The target was a DUF4398 domain-containing protein from Halioglobus, possibly a single domain of it.

Target sequence: MKTLLSIPLFIAATHVSAACYSERPSEAPVLADGSVASKAEMLKSQEAVNDYVAKIRTFLDCNKSRLDDLEHNFYVNEAYSVAGAYNAELQEYRTRDVVAGR

The starting design was an 81-residue minibinder: SKEEEKKESRKKMQEFFDELEKAAEGDEKLLKDIRKLHELFPEAHGDNFLDKSVQSLAKRILKEIGFKDMSLVDSLFKKLQ

The predicted pose of the binder on its target:
């Protein structure tokens, strides 16, 4: 059974050994509109955001000695922005039937 | 068309960063940071540059790097819509 869950707005650095491989994150996911999306569309958005945030986390962990402060802070802010946007759509999804039912 | 909408979004992004560079003239560190942001943003958000969440991200990062004229930033986003 799949459940819609909020995405935590917390990124902790982890130590990764040599031979770490990661690609630079690109093409932030396009999120479903919570006011009209189906549960299936919301679940696809959740998965896409989780995958994108995980890609950011791996990239930051693998490359922290090579990234300047601006680039590092860009991707930290990117992860928070994408997760926050999804959480806002999820809140709309969860509350829309209460309003429309009136 | 979709290709025309993508061209327009990327053109608006270029105009946005061009104006920021003009405003940062004489501040070499800030100018370098703005040029780096211009390298980073298109890869993630080029087709969606006017989205509200992208605007909030850009404003937060510009404040973090010390861009002073945030009313200019707000006016640029308003003009591009």
């Amino acid at each position: 059974m799949k459940t819609l869950l909020s995405i935590p707005l917390f990124i902790a650095a982890t130590h990764v050994s040599a031979a770490c491989y990661s690609e630079r994150p690109s093409e932030a996911p396009v999120l479903a509109d919570g006011s009209v999306a189906s549960k299936a569309e919301m679940l696809k958005s959740q998965e896409a955001v989780n995958d994108y945030v995980a890609k950011i986390r791996t990239f930051l962990d693998c490359n922290k000695s090579r990234l300047d402060d601006l680039e590092h802070n860009f991707y930290v802010n990117e992860a928070y922005s994408v997760a926050g946007a999804y959480n806002a759509e999820l809140q709309e999804y969860r509350t829309r039937d209460v309003v429309a039912g009136r | 068309s979709k290709e025309e909408e993508k061209k327009e979004s990327r053109k608006k992004m270029q105009e946005f960063f061009d104006e920021l560079e003009k405003a940062a003239e004489g501040d070499e560190k800030l100018l370098k940071d703005i040029r780096k942001l211009h390298e980073l943003f298109p890869e993630a958000h080029g087709d969606n540059f006017l989205d509200k969440s992208v605007q909030s991200l850009a404003k937060r990062i510009l404040k973090e790097i010390g861009f002073k004229d945030m009313s200019l930033v707000d006016s640029l986003f308003k003009k591009l819509q």

The site on the target combined a helical face, bearing Leu70, Glu71, Phe74, Tyr75, Asn77, Glu78 and Ser81, with a loop running from Arg24 to Ala28. The binder approached it with its second and third helices and the loop between them.

Every structure was computed, and every effect reflects a prediction model's rating of the interface, not a measurement. Each variant carried two replacements in the binder and was compared with the baseline, the best design so far. Its replacements were kept only if it ranked higher.

## Variant 1: A44N and L57Y

The binder's Ala44 formed a backbone hydrogen bond with target Ala28, and its Leu57 rested against target Asn77, Glu78 and Ser81. With A44N and L57Y, predicted binding was greatly reduced. The model could not place the binder reliably, so no contacts explained the loss. Both side chains had grown, making crowding a possibility.

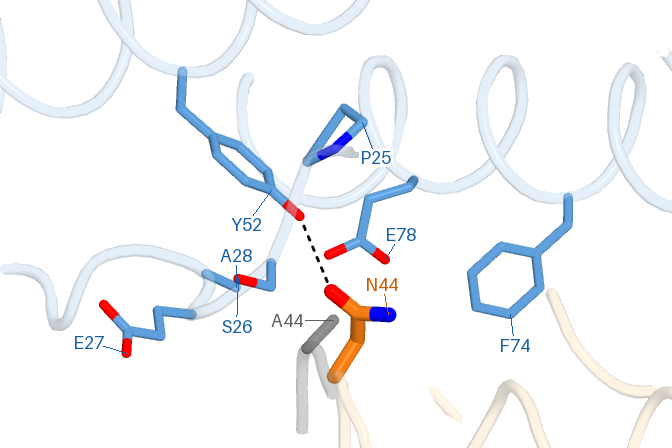
A44N near target Ala28, Tyr52 and Phe74, with the old side chain gray, the new one orange and the target's residues blue. Only one of the repeated predictions is pictured each time, with dashes for its possible hydrogen bonds; some don't hold up in repeat predictions, and the text doesn't count them.

## Variant 2: L40I and A44E

L40I altered a leucine lying against target Glu71, Phe74 and Tyr75, while A44E altered the alanine paired with target Ala28. The variant ranked far lower. Ile40 missed Tyr75. Glu44 hydrogen-bonded to the target's Tyr52 and Ser26 backbone but sat near its Glu78, and both backbone bonds to target Glu27 and Ala28 disappeared. Charge repulsion and the lost loop pairing probably outweighed the new bonds.

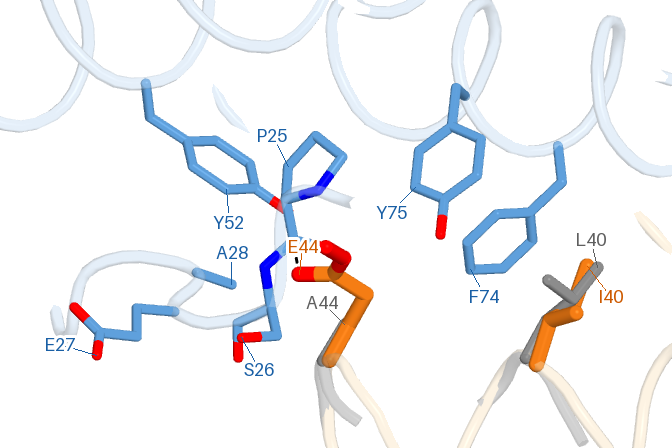
A44E and L40I with target Ser26, Tyr52, Phe74 and Tyr75.

## Variant 3: L40W and E43D

L40W enlarged the leucine beside target Glu71, Phe74 and Tyr75; E43D shortened a glutamate whose backbone bonded to target Glu27. The modelled interaction got weaker. Asp43 kept that bond, but Trp40 touched target Leu70 in place of Tyr75, and the binder's Lys36 switched its salt bridge from target Glu71 to Asp68. The broad indole may have fitted less well than leucine.

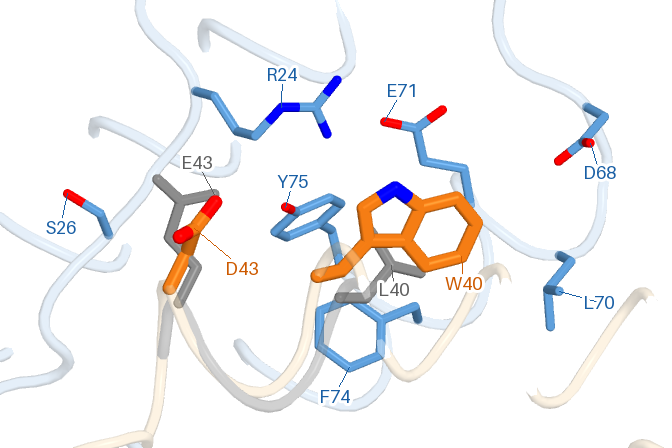
L40W and E43D with target Leu70, Glu71, Phe74 and Tyr75.

## Variant 4: R60I and I61M

In the third helix, Arg60 hydrogen-bonded to target Asn77, and Ile61 leaned on target Phe74 and Asn77. R60I with I61M improved predicted binding, and the pair entered the baseline. Ile60 only grazed Asn77, but Met61 added target Asn73 to its contacts, and the binder's Ile65 now met target Leu70. Flexible, unbranched methionine may have let the helices settle together, although either replacement could have contributed.

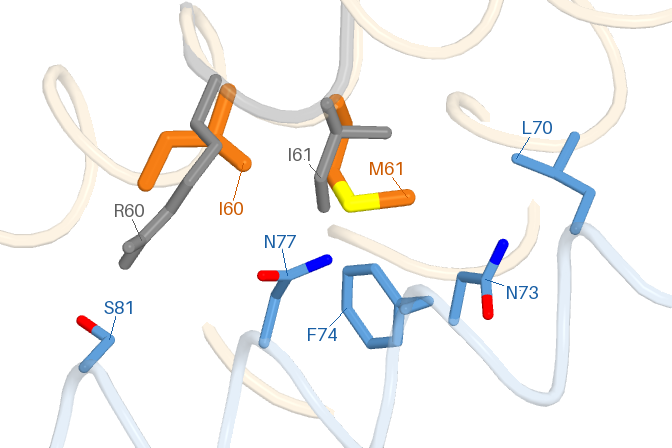
I61M and R60I with target Asn73, Phe74 and Asn77.

## Variant 5: H45G and L57H

H45G removed a side chain that touched and hydrogen-bonded to target Glu78. L57H replaced a leucine that, in this baseline, contacted target Phe74, Asn77 and Glu78. The combination was computed to be unfavorable. Gly45 made almost no contact, while His57 bonded to Glu78 and to the target backbone. Those bonds apparently did not repay the loss of His45, the cost of burying a polar ring, or both.

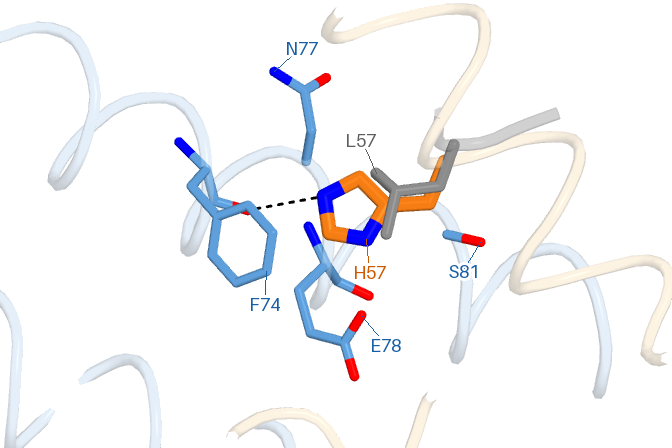
L57H with target Phe74, Asn77 and Glu78.

## Variant 6: H45G and G46P

Here H45G, at the partner of target Glu78, came with G46P, at a loop glycine without lasting target contact. By the model, this variant was much less likely to bind. Neither new residue held the target. The binder's Glu43 gained a salt bridge to target Arg24, but the backbone bonds to target Glu27 and Ala28 were lost. Moving the flexible glycine and stiffening its neighbor may have reshaped the binder's loop.

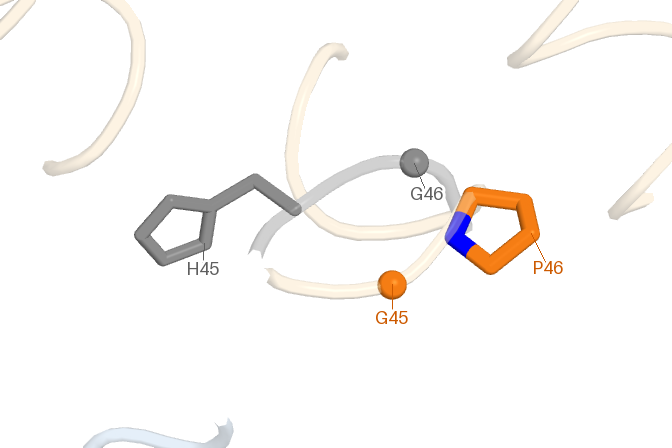
H45G and G46P, with the old binder laid onto the new pose and no target residue close enough to draw.

## Variant 7: K36L and M61K

The binder's Lys36 lay along target Leu70 and formed a salt bridge with Glu71; its Met61 contacted target Asn73, Phe74 and Asn77. K36L with M61K sharply reduced predicted binding. No dependable arrangement of the complex emerged. Losing a charge pair and placing a charge beside the phenyl ring of Phe74 were both plausible causes.

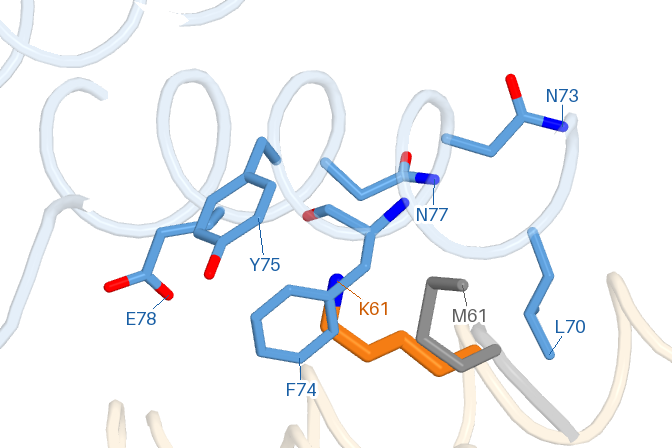
M61K near target Asn73, Phe74 and Asn77, with the variant laid onto the earlier design's pose.

## Variant 8: A44H and M61K

A44H put a ring on the residue paired with target Ala28, and M61K again replaced the methionine beside target Phe74. The result ranked far below the baseline, and the binder's placement was again uncertain. Two large losses sharing Lys61 suggested that charge was poorly tolerated there, though His44 might also have crowded the target's loop.

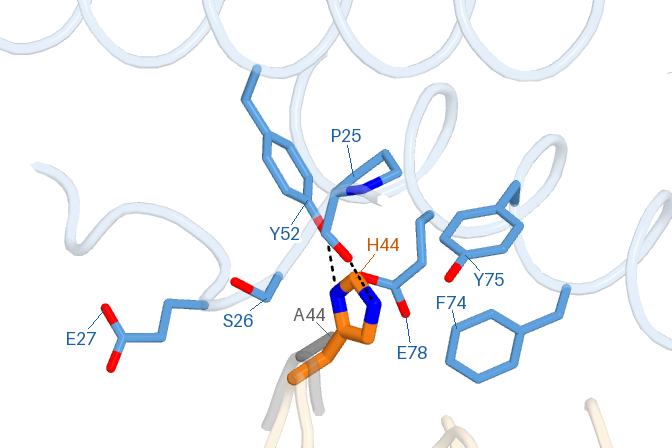
A44H near target Pro25, Tyr52, Phe74 and Glu78.

## Variant 9: A44N and E64L

A44N returned at the partner of target Ala28, together with E64L at a glutamate hydrogen-bonded to target Asn77. The model rated the pair strongly unfavorable. The binder adopted a different pose, with Leu64 against target Arg57 and Asn44 just brushing target Gln91 and Arg94. These contacts probably reflected loss of the original fit, and did not reveal which replacement caused it.

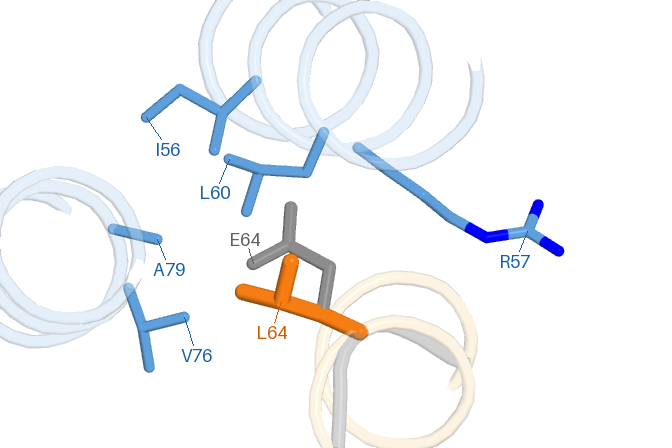
E64L near target Ile56, Arg57 and Leu60, with the old binder laid onto the new pose.

## Variant 10: L40W and A44M

L40W and A44M enlarged, respectively, the leucine against target Glu71, Phe74 and Tyr75 and the alanine bonded to target Ala28. Predicted binding was reduced. Met44 kept the backbone bond and reached target Pro25, Phe74, Tyr75 and Glu78. As in variant 3, however, Trp40 lacked the Tyr75 contact and the binder's Lys36 traded Glu71 for Asp68. The repeated pattern cast suspicion on tryptophan, and showed that extra contacts need not raise a design's rank.

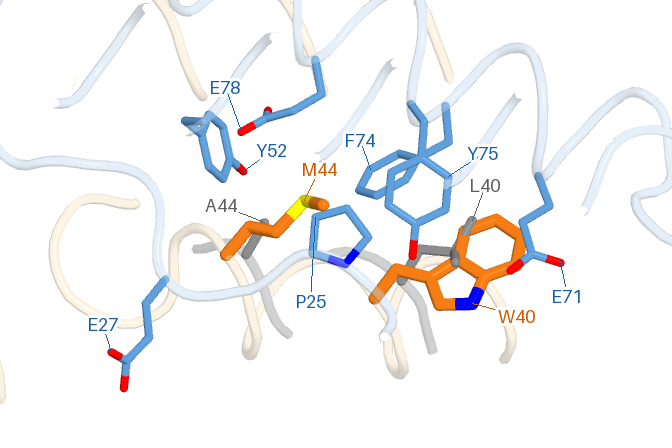
A44M and L40W with target Pro25, Phe74, Tyr75 and Glu78.

## Variant 11: D33A and S53F

D33A trimmed an aspartate touching target Leu70, and S53F enlarged a serine that skimmed target Ser81 and Ala85. The modelled interaction became much weaker. Ala33 scarcely reached Leu70, while Phe53 pressed against target Ala28, Glu78, Ser81 and Val82. The binder shifted and lost both backbone bonds to the target's loop, suggesting that the ring acted as a wedge.

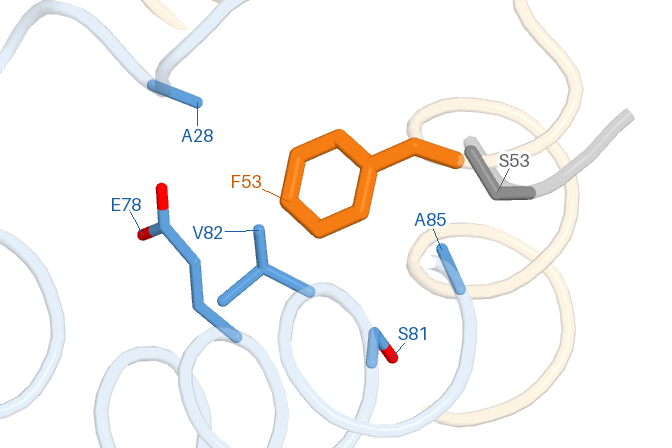
S53F with target Ala28, Glu78, Ser81 and Val82.

## Variant 12: K36R and G46P

K36R changed the lysine that touched target Leu70 and paired with Glu71; G46P changed the glycine that had no stable partner. This variant ranked higher and became the baseline. Arg36 bridged both target Asp68 and Glu71, as its broad guanidinium group allows. Pro46 rested on target Glu27, while the binder's Glu43 and Ala44 gained contacts with target Ser26 and Phe74, respectively. The contrast with variant 6 suggested that proline suited a loop retaining His45, but its share of the gain could not be separated from arginine's.

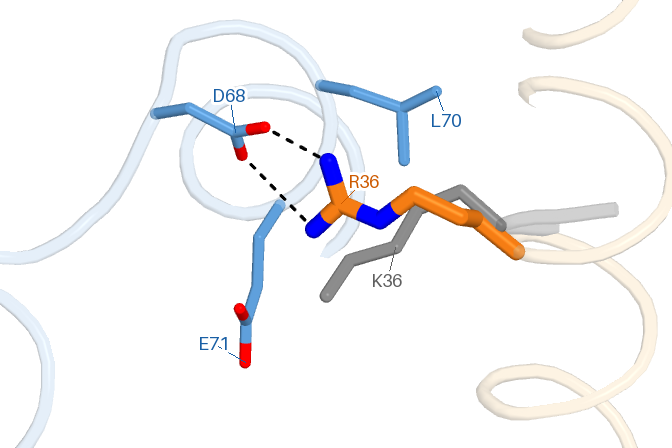
K36R with target Asp68, Leu70 and Glu71.

## Variant 13: L37I and E43L

The binder's Leu37 touched target Leu70, and its Glu43 lay against target Ser26 with a backbone bond to Glu27. After L37I and E43L, predicted binding was essentially unchanged, and the baseline stood. Ile37 retained the Leu70 contact, whereas Leu43 lay against target Arg24 without the backbone bond. The binder's Leu40 also lost target Tyr75. Both replacements seemed tolerable, unless their effects cancelled.

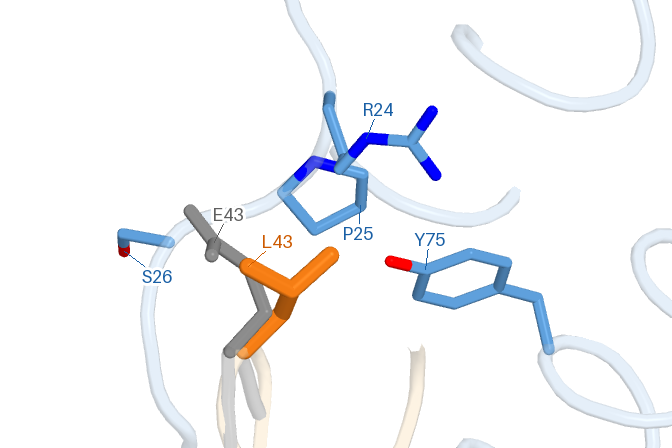
E43L with target Arg24, Pro25 and Ser26.

## Variant 14: F41M and L57V

F41M replaced the ring that met target Phe74, and L57V shortened the leucine spanning target Asn77, Glu78 and Ser81. The model found this variant less likely to bind. Met41 still met Phe74, and Val57 touched Phe74 and Asn77 but missed Glu78 and Ser81. The binder also lost its Leu40 contact with target Tyr75 and its Glu43 contact with target Ser26. The smaller side chains probably filled the interface less completely.

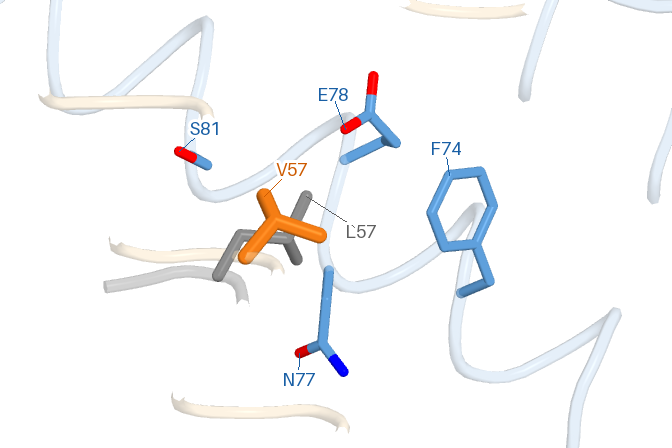
L57V with target Phe74, Asn77, Glu78 and Ser81.

## Variant 15: R36K and L57N

R36K reverted the arginine bridging target Asp68 and Glu71, while L57N made a polar residue of the leucine over target Asn77, Glu78 and Ser81. The pair ranked lower. Lys36 bridged only Glu71, and Asn57 hydrogen-bonded to Glu78. As with histidine earlier, a polar bond from position 57 brought no net gain, though the missing salt bridge could also have explained the decline.

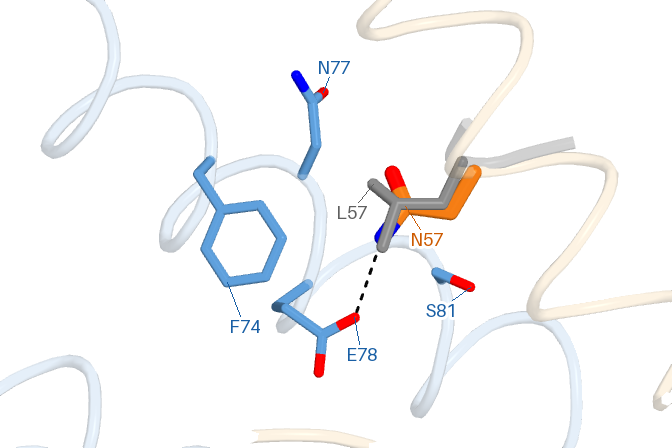
L57N with target Asn77, Glu78 and Ser81.

## Variant 16: E43A and P46G

E43A shortened the glutamate touching target Ser26, and P46G reverted the proline resting on target Glu27. Together they weakened the modelled interaction. Ala43 kept the backbone bond to Glu27 but lost Ser26, Gly46 made no lasting contact, and the binder's Ala44 left target Phe74. Less contact and a more flexible loop were likely reasons.

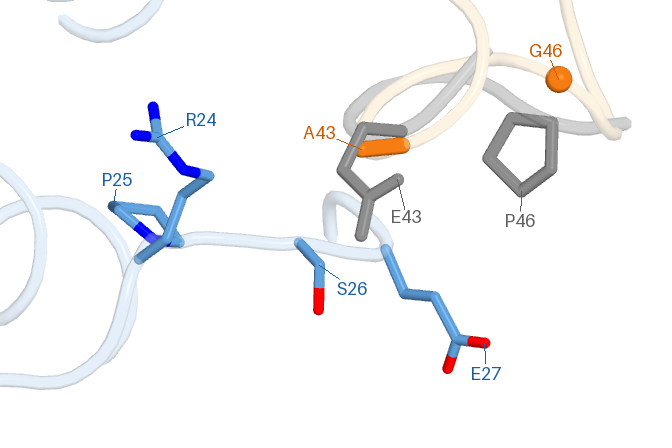
E43A and P46G with target Ser26 and Glu27.

## Variant 17: L40Y and L57W

L40Y and L57W put aromatic rings in place of two leucines, one against target Glu71, Phe74 and Tyr75, the other against target Asn77, Glu78 and Ser81. Predicted binding fell steeply. Trp57 kept the old contacts and added Phe74. Tyr40 lost Tyr75 and hydrogen-bonded to Glu71, which no longer formed a salt bridge with the binder's Arg36. The rings may have been too bulky, and tyrosine may have competed with arginine for that carboxylate.

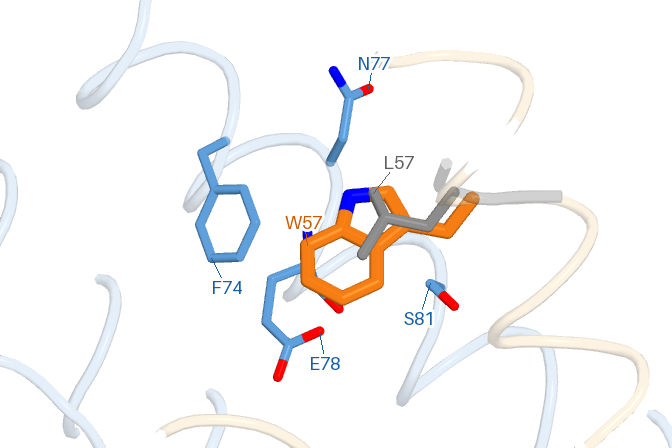
L57W with target Phe74, Asn77, Glu78 and Ser81.

## The final design

The best design was variant 12, carrying K36R, G46P, R60I and I61M. It ranked far above the start, and its interface was predicted with confidence.

Final sequence: SKEEEKKESRKKMQEFFDELEKAAEGDEKLLKDIRRLHELFPEAHPDNFLDKSVQSLAKIMLKEIGFKDMSLVDSLFKKLQ

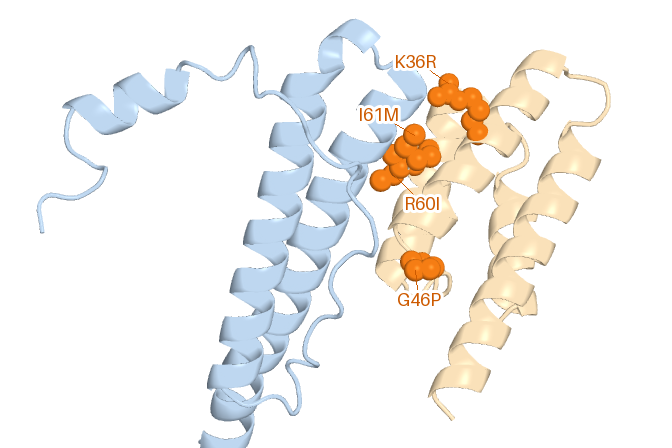
The whole final complex, with the target pale blue, the binder pale orange and the side chains that differ from the start as orange spheres.

## What the predictions favored

Because replacements came in pairs, preferences at single positions remained inferences. The predictions favored a nonpolar surface around target Phe74 and its neighbors, supplied by the binder's Leu40, Phe41, Leu57 and Met61, with leucine or isoleucine at 37 against target Leu70. Every variant that replaced Leu40 or Leu57 ranked lower, as did both with lysine at 61.

Around that core, they favored arginine at binder position 36 for target Asp68 and Glu71, and retained His45 for target Glu78 and Glu64 for target Asn77. Beside the target's loop, they favored a small alanine at 44, bonded through its backbone to target Ala28, and proline at 46 with His45 in place. Position 43 appeared more tolerant, and the hydrogen bond from Arg60 was dispensable alongside Met61.

The features to avoid, by these predictions, were large rings at binder positions 40, 53 and 57, larger or acidic side chains at 44, and charged or polar residues in place of the nonpolar core, even when they offered new hydrogen bonds.